Fitting a minibinder to a YhcH/YjgK/YiaL family protein

A phenylalanine in a loop of the target sits beside a sheet lined with greasy side chains and edged with charges. The target is a YhcH/YjgK/YiaL family protein from Muribaculaceae, possibly a single domain of it, and its partner is a 71-residue minibinder. Nothing here has been assayed: every structure and every effect on binding is a model's prediction.

Target sequence: SENDLNSLPAGKHVLVEGKCWVNIMEYTPKPAQDTRIETHNDFIDLQYTFDGDEVYGVASTLIPITEYDPEKDRTFFRTEDEIDYVPSKPDRFFLYFPGENHQPSVATTENPGTSRKVVGKIEYAK

Starting binder: MKKKRKKIIFRAGSGKDDKPYVYSSYEEDEDDPYSRLTPKIKTPNGEIFVFEFEIPRKNKKAVKIKARKRR

Predicted complex (target, then binder):
Amino acid sequence: SENDLNSLPAGKHVLVEGKCWVNIMEYTPKPAQDTRIETHNDFIDLQYTFDGDEVYGVASTLIPITEYDPEKDRTFFRTEDEIDYVPSKPDRFFLYFPGENHQPSVATTENPGTSRKVVGKIEYAK
Amino acid sequence: MKKKRKKIIFRAGSGKDDKPYVYSSYEEDEDDPYSRLTPKIKTPNGEIFVFEFEIPRKNKKAVKIKARKRR
């Protein structure tokens, strides 16, 4: 109830301490070759682009780049797959559960403008 | 009501059958200055998190976010 906001500035906004927060991001999407694929272990990742455009990728095969970072709840990967990207839309959000890979913030064009999105983190409590 | 309601359920990732349900709706009404998208996420321990994105039709950069935990 006290989490109702009329407008959110950029940055992190905690909704339920330790369990749920959102990050309001302003960013410029990058070419696929300049982005990384990631997974999370502890949190569901909600992504919603409300201004600008990006595409989201999911790989079939993963080659680890980093070890799991428990501070960020994140592991990075690369792939040799050709990915069929899914575009963002105003009436579409993406959910990635723990262990599900995703390649976010991929540009739709060669000269992308600035985009804005909500990235929500929801603890996957069992 | 004069709403154009559109129910959208969208999941990314593998789509394995044992994943928790995700339920959402999208509301658009020409007389309402906002469109609304409402993710509803149920975790395995039974907690439910509800988001509501209110997107102003004339200034999409002023998105309003409401979120709460249900029991």
């Amino acid at each position: 109830s006290e989490n109702d906001l009329n407008s959110l500035p950029a940055g992190k906004h905690v909704l339920v301490e330790g369990k749920c927060w959102v990050n309001i991001m302003e960013y410029t999407p990058k070419p696929a070759q300049d982005t990384r694929i990631e997974t999370h272990n502890d949190f569901i990742d909600l992504q919603y682009t409300f201004d600008g455009d990006e595409v989201y990728g999911v790989a079939s095969t993963l080659i680890p780049i980093t070890e799991y970072d428990p501070e960020k709840d994140r592991t990075f990967f690369r792939t040799e797959d050709e990915i069929d990207y899914v575009p963002s839309k105003p009436d579409r959000f993406f959910l990635y559960f723990p262990g599900e890979n995703h390649q976010p913030s991929v540009a739709t064009t060669e000269n992308p403008g600035t985009s804005r999105k909500v990235v929500g983190k929801i603890e996957y409590a069992k | 009501m004069k709403k154009k309601r559109k129910k959208i359920i969208f999941r990314a990732g593998s789509g394995k059958d044992d994943k928790p349900y995700v339920y959402s709706s999208y509301e658009e009404d020409e007389d309402d200055p906002y469109s609304r998208l409402t993710p509803k996420i149920k975790t395995p321990n039974g907690e439910i998190f509800v988001f509501e994105f209110e997107i102003p039709r004339k200034n999409k950069k002023a998105v309003k976010i409401k979120a709460r935990k249900r029991r």

Each mutant carries three binder edits and is compared with the incumbent, the best design so far.

Do Ser24→Thr, Phe49→Met and Ala67→Gly improve predicted binding? No, they make it far worse, and the mutant cannot be placed reliably. In the incumbent, Ser24 meets target Phe93, Phe49 covers target Cys20 and Ile122, and Ala67 touches target Leu15. Losing a ring and loosening a strand with glycine are both plausible costs.

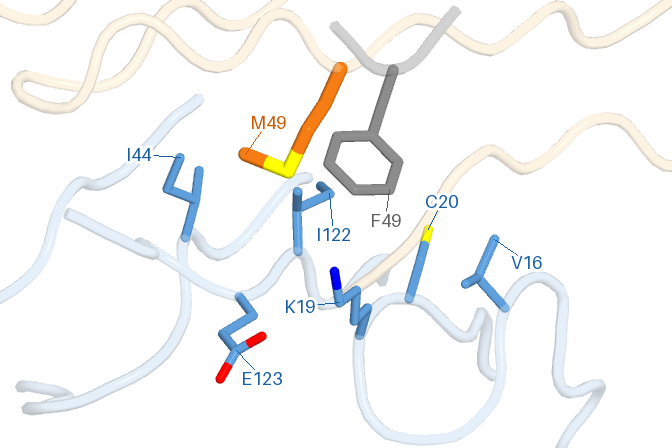
Phe49→Met overlaid on the earlier pose near target Cys20 and Ile122, with the old side chain gray, the new one orange and target residues blue. Only one of the repeated predictions is pictured each time, with dashes for its possible hydrogen bonds; only those that persist from model to model count as bonds in the text.

Do Arg11→Glu, Tyr26→Glu and Glu47→Leu do anything to predicted binding? Yes, they weaken it sharply, leaving no trustworthy pose. Arg11 only grazes target Phe97, but Tyr26 rests against target Pro90 and Asp91, and Glu47 forms a salt bridge with target Lys19. A glutamate at 26 might repel Asp91, and leucine cannot keep the bridge.

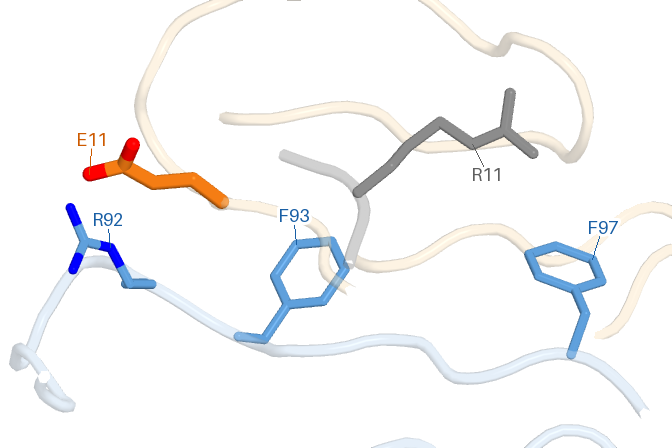
Arg11→Glu overlaid on the earlier pose near target Phe93 and Phe97.

What's the computed verdict on Phe10→Val, Lys60→Met and Lys66→His? Strongly unfavorable, with no dependable placement. Phe10 and Lys60 merely brush target Phe93 and Phe50 respectively, while Lys66 leans on target Asp4. These modest contacts do not explain so large a loss.

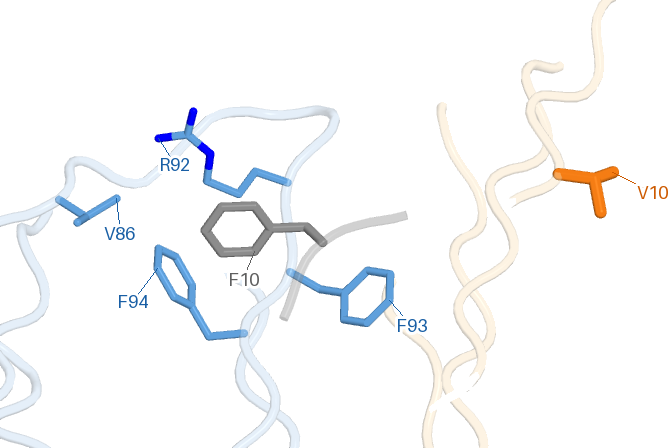
Phe10→Val overlaid on the earlier pose near target Val86, Phe93 and Phe94.

Do Lys6→Arg, Pro39→Ile and Lys69→Arg damage the interface? No, predicted binding benefits greatly, and this mutant becomes the incumbent. Arg6 keeps the salt bridge to target Asp91. Ile39, in the third strand, retains proline's contact with target Phe93 and adds Leu46. Arg69 lies against target Val16, where lysine only sat near the like charge of target Lys19. Binder Phe51 loses target Leu15. Isoleucine suits both a strand and a greasy patch, though the edits share the credit.

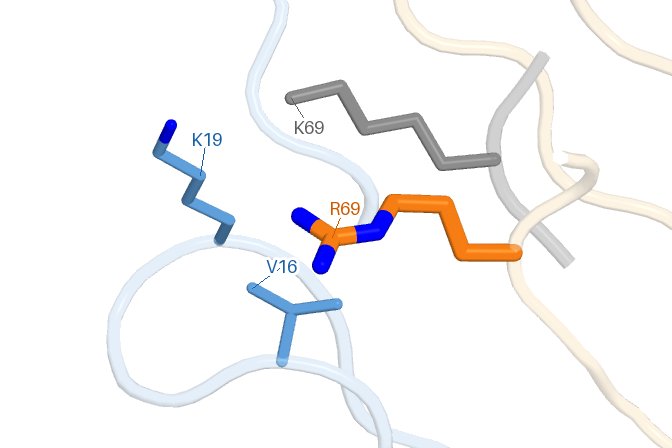
Lys69→Arg beside target Val16 and Lys19.

Do Pro20→Val, Lys60→Pro and Ala67→Val improve predicted binding? Yes, and these edits are carried forward too. From its loop, Val20 reaches target Ile44, Phe97 and Tyr124, where proline meets only Phe97. Pro60 touches target Asp51, as lysine does. Val67, in the fifth strand, trades target Leu15 for Val22 and makes a backbone hydrogen bond with target Leu5. Binder Phe10 gains target Val86 and Phe94, while binder Leu37 loses Phe93. Fuller nonpolar packing and strand pairing may both contribute.

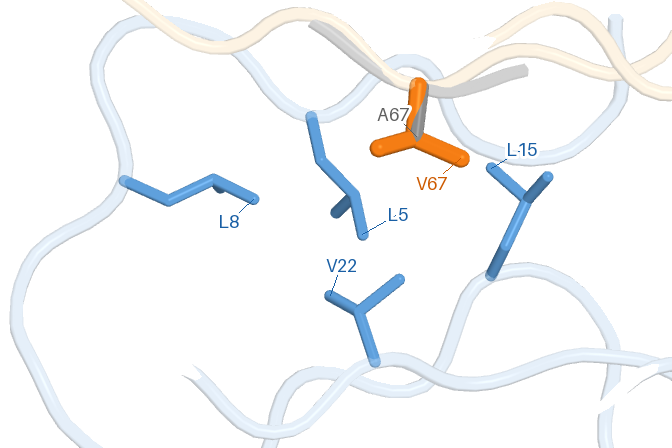
Ala67→Val among target Leu5, Leu8, Leu15 and Val22.

Do Ile9→Pro, Ser14→Leu and Ala62→Asn do anything to predicted binding? Not really, so the incumbent stays. Loop positions 9 and 62 make no lasting contact before or after. Leu14 gives up serine's hydrogen bonds to target Glu100, which suggests that those bonds contribute little.

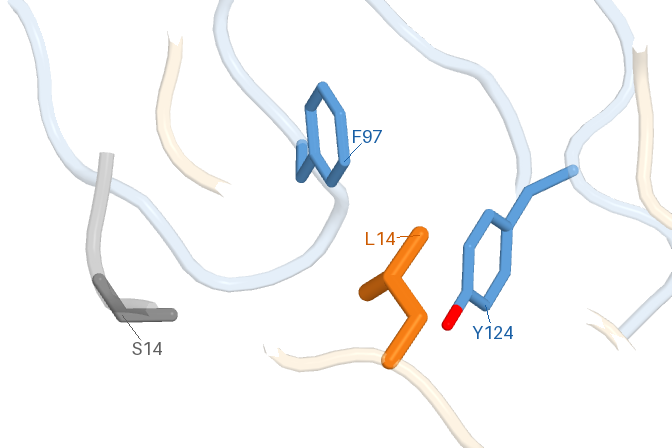
Ser14→Leu near target Phe97 and Tyr124, with the old binder overlaid on the new pose.

What's the computed verdict on Ile39→Tyr, Ile55→Met and Lys61→Tyr? Much weaker binding, with an uncertain pose. In the incumbent, Ile39 fits against target Leu46 and Phe93, Ile55 against target Tyr48, and Lys61 along target Arg116. Tyrosine may be too bulky at 39, though either companion edit could be responsible.

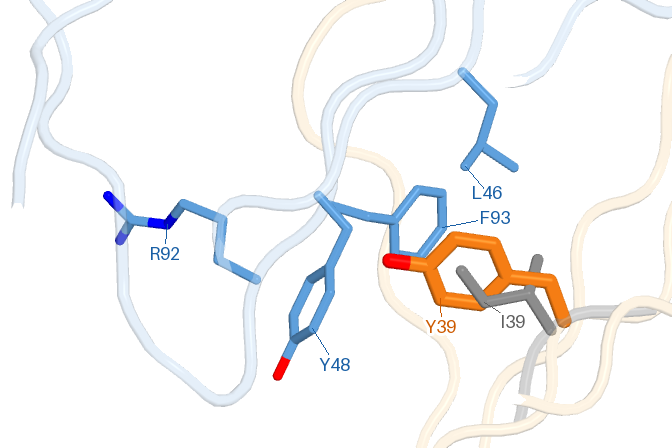
Ile39→Tyr among target Leu46, Tyr48 and Phe93.

Do Ile8→Pro, Ile9→Pro and Tyr26→Phe damage the interface? No, predicted binding holds about level. Pro8 keeps target Asp91 and adds Phe93, Pro9 skims the same loop, and binder Phe10 loses target Val86 and Phe94. Phe26 meets target Pro90 and Asp91 just as tyrosine does, so the hydroxyl seems dispensable.

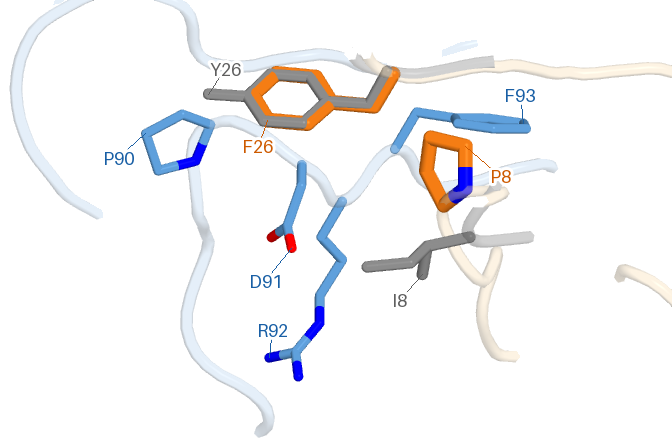
Tyr26→Phe and Ile8→Pro beside target Pro90, Asp91 and Phe93.

Do Val20→Pro, Ile39→Pro and Arg69→Glu improve predicted binding? No, they make it far worse. Pro20 keeps target Phe97 but loses Ile44 and Tyr124, and binder Asp17 loses its hydrogen bond to Tyr124. Pro39 still touches target Leu46 and Phe93, but lacks the backbone NH that strands use for pairing. Glu69 gives up arginine's packing against target Val16 and forms no salt bridge with Lys19, so opposite charge alone does not rescue this mutant.

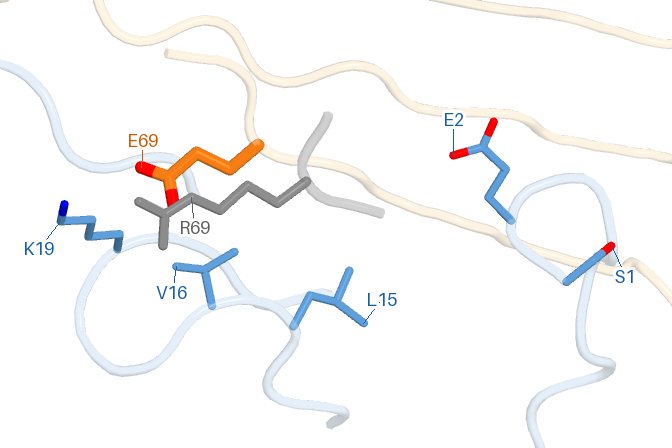
Arg69→Glu near target Val16 and Lys19.

Do Phe53→Ile, Ile55→Leu and Ile65→Arg do anything to predicted binding? Yes, they weaken it greatly, and no reliable complex emerges. Phe53 spans target Tyr48 and Val118, with Ile55 also on Tyr48. Ile65 nestles against target Leu8 and Ile24 while its backbone pairs with target Ser7. Shrinking the ring and pushing a charge into this greasy region could each be costly.

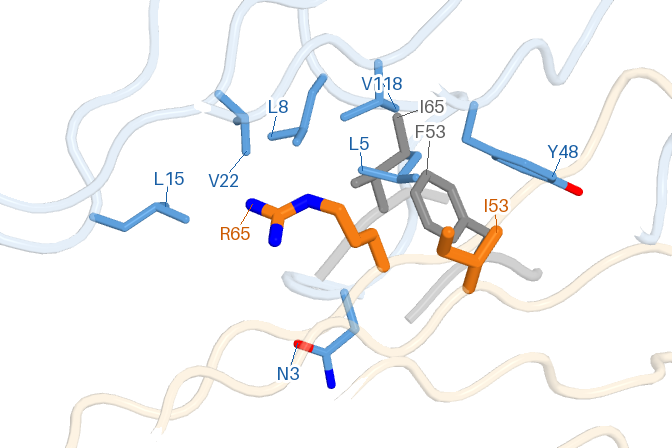
Ile65→Arg and Phe53→Ile near target Leu8, Tyr48 and Val118.

What's the computed verdict on Ile8→Glu, Thr43→Ser and Phe53→Gln? Strongly unfavorable, with the binder's position unresolved. Ile8 lies against target Asp91, which glutamate might repel, and Thr43 only grazes target Ile122 and Glu123. Glutamine at 53 would offer target Tyr48 and Val118 a polar amide in place of a ring.

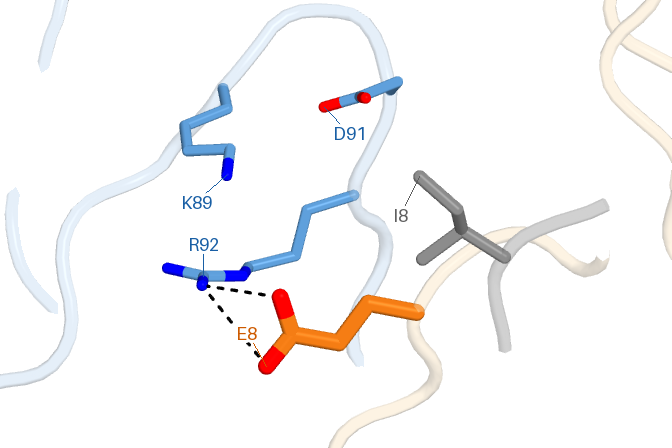
Ile8→Glu near target Lys89, Asp91 and Arg92.

Do Glu47→Asp, Phe49→Tyr and Lys61→Arg damage the interface? No, predicted binding holds, and the incumbent remains. Tyr49 preserves the ring's contacts with target Leu15, Cys20 and Ile122, and Arg61 stays against target Arg116. The shorter Asp47 loses the salt bridge to target Lys19 but also escapes the like charge of target Glu123, changes that may offset each other.

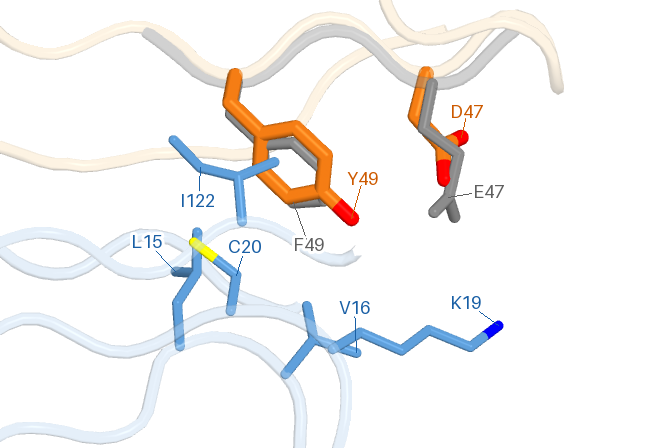
Phe49→Tyr and Glu47→Asp near target Leu15, Lys19, Cys20 and Ile122.

Do Ala12→Glu, Glu47→Ser and Ile65→Ala improve predicted binding? No, they make it worse. Glu12 loses alanine's contact with target Tyr96, and Ser47 drops the Lys19 bridge. Ala65 keeps target Leu8 but no longer reaches Ile24, and its backbone bond shifts from target Ser7 to Asn6. Since the previous mutant tolerates losing the bridge, reduced packing is the likelier cause.

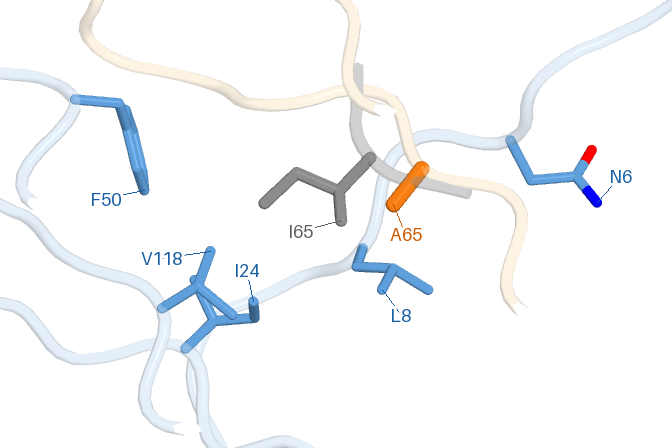
Ile65→Ala near target Asn6, Leu8 and Ile24.

Do Tyr26→Phe, Ile41→His and Phe49→His do anything to predicted binding? Yes, they weaken it severely, leaving the pose in doubt. Phe26 is tolerated in an earlier mutant, so suspicion falls on the histidines. They put polar rings where Ile41 meets target Leu95 and Phe49 meets target Leu15, Cys20 and Ile122.

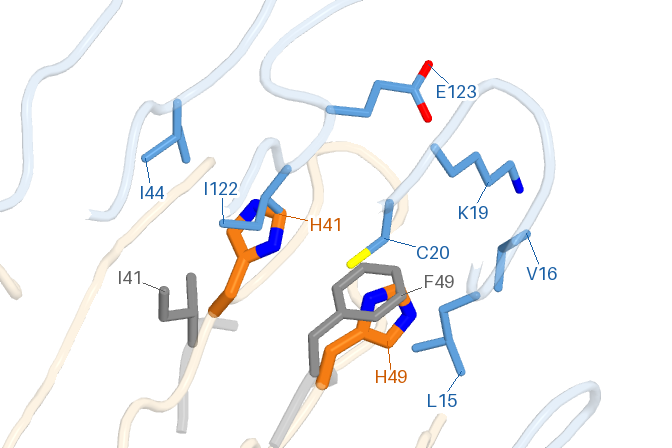
Phe49→His and Ile41→His overlaid on the earlier pose near target Cys20, Ile44 and Ile122.

What's the computed verdict on Arg6→Asn, Phe49→Tyr and Arg69→His? Indifferent, with no real change. Asn6 loses the bridge to target Asp91, but binder Arg5 takes it over. Tyr49 keeps the ring's packing and hydrogen-bonds to target Glu123. His69 retains target Val16, adds Leu15 and pairs its backbone with target Asn3. Lost contacts from binder Asp17 and Pro44 to target Tyr124 may cancel these gains.

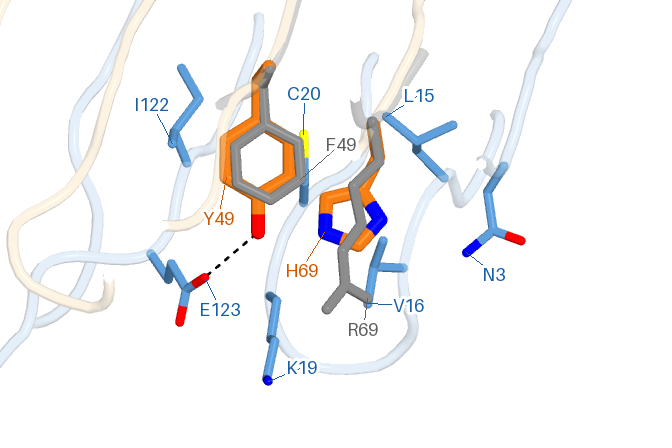
Arg69→His and Phe49→Tyr near target Asn3, Leu15, Val16 and Glu123.

Do Phe10→Leu, Phe53→Tyr and Pro60→Gly damage the interface? Yes, predicted binding suffers heavily, and no convincing pose is found. Phe10 lies among target Val86, Arg92 and Phe94, which leucine may fill less well. Tyr53 would bring a hydroxyl toward target Tyr48 and Val118, and glycine could loosen the loop beside target Asp51.

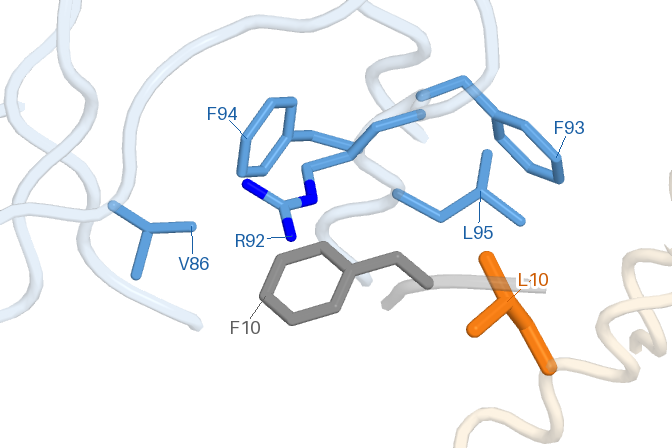
Phe10→Leu overlaid on the earlier pose near target Val86, Arg92 and Phe94.

Do Leu37→Val, Pro44→Lys and Arg68→Lys improve predicted binding? No, they are roughly neutral. Val37 still meets target Tyr48, and Lys68, like arginine, only skims target Asn3, Asp4 and Leu15. Lys44 keeps target Tyr124 and adds a hydrogen bond to it, while binder Phe10 loses target Phe94. These positions appear to leave some room for variation.

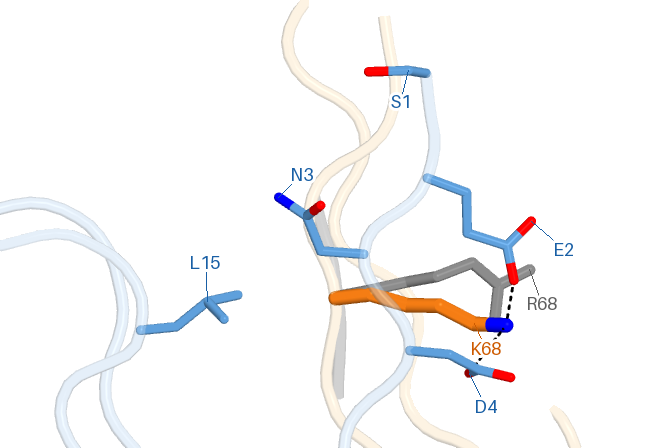
Arg68→Lys near target Asn3, Asp4 and Leu15.

The best design overall is the fifth mutant, which carries Lys6→Arg, Pro20→Val, Pro39→Ile, Lys60→Pro, Ala67→Val and Lys69→Arg. Its interface is confidently modelled, and it is predicted to bind far better than the start.

Final binder: MKKKRRKIIFRAGSGKDDKVYVYSSYEEDEDDPYSRLTIKIKTPNGEIFVFEFEIPRKNPKAVKIKVRRRR

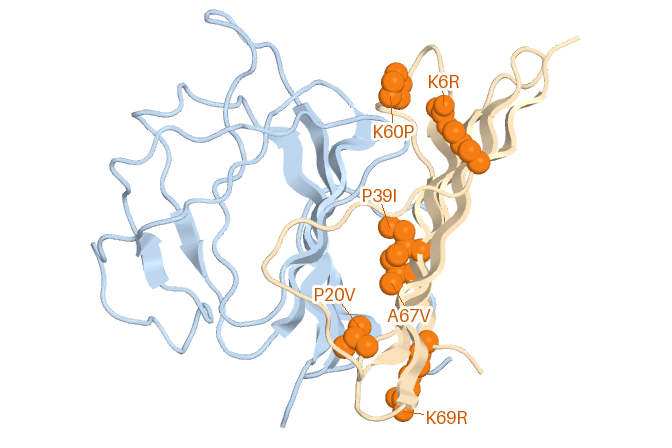
The final complex, with the target pale blue, the binder pale orange and side chains that differ from the start as orange spheres.

The predictions favor a broad nonpolar face, although grouped edits make each preference an inference. The binder's fourth strand supplies its aromatic center: phenylalanine or tyrosine at 49 over target Leu15, Cys20 and Ile122, the unedited Phe51 against target Val22, Leu46 and Ile122, and phenylalanine at 53 against target Tyr48 and Val118. Branched side chains surround it, with Val20 at target Ile44 and Phe97, Ile39 at target Leu46 and Phe93, and Ile41 at target Leu95. Ile65 and Val67 add packing while their backbones pair with the target's N-terminal segment. At the rim, the favored designs keep Phe10, a ring at 26 and a positive charge near target Asp91.

The predictions argue against polar or smaller side chains in the greasy center, any of the tested replacements for Phe53, proline or tyrosine at 39, and acids facing target Asp91. Individual salt bridges and hydrogen bonds at the edge look more negotiable than close nonpolar fit.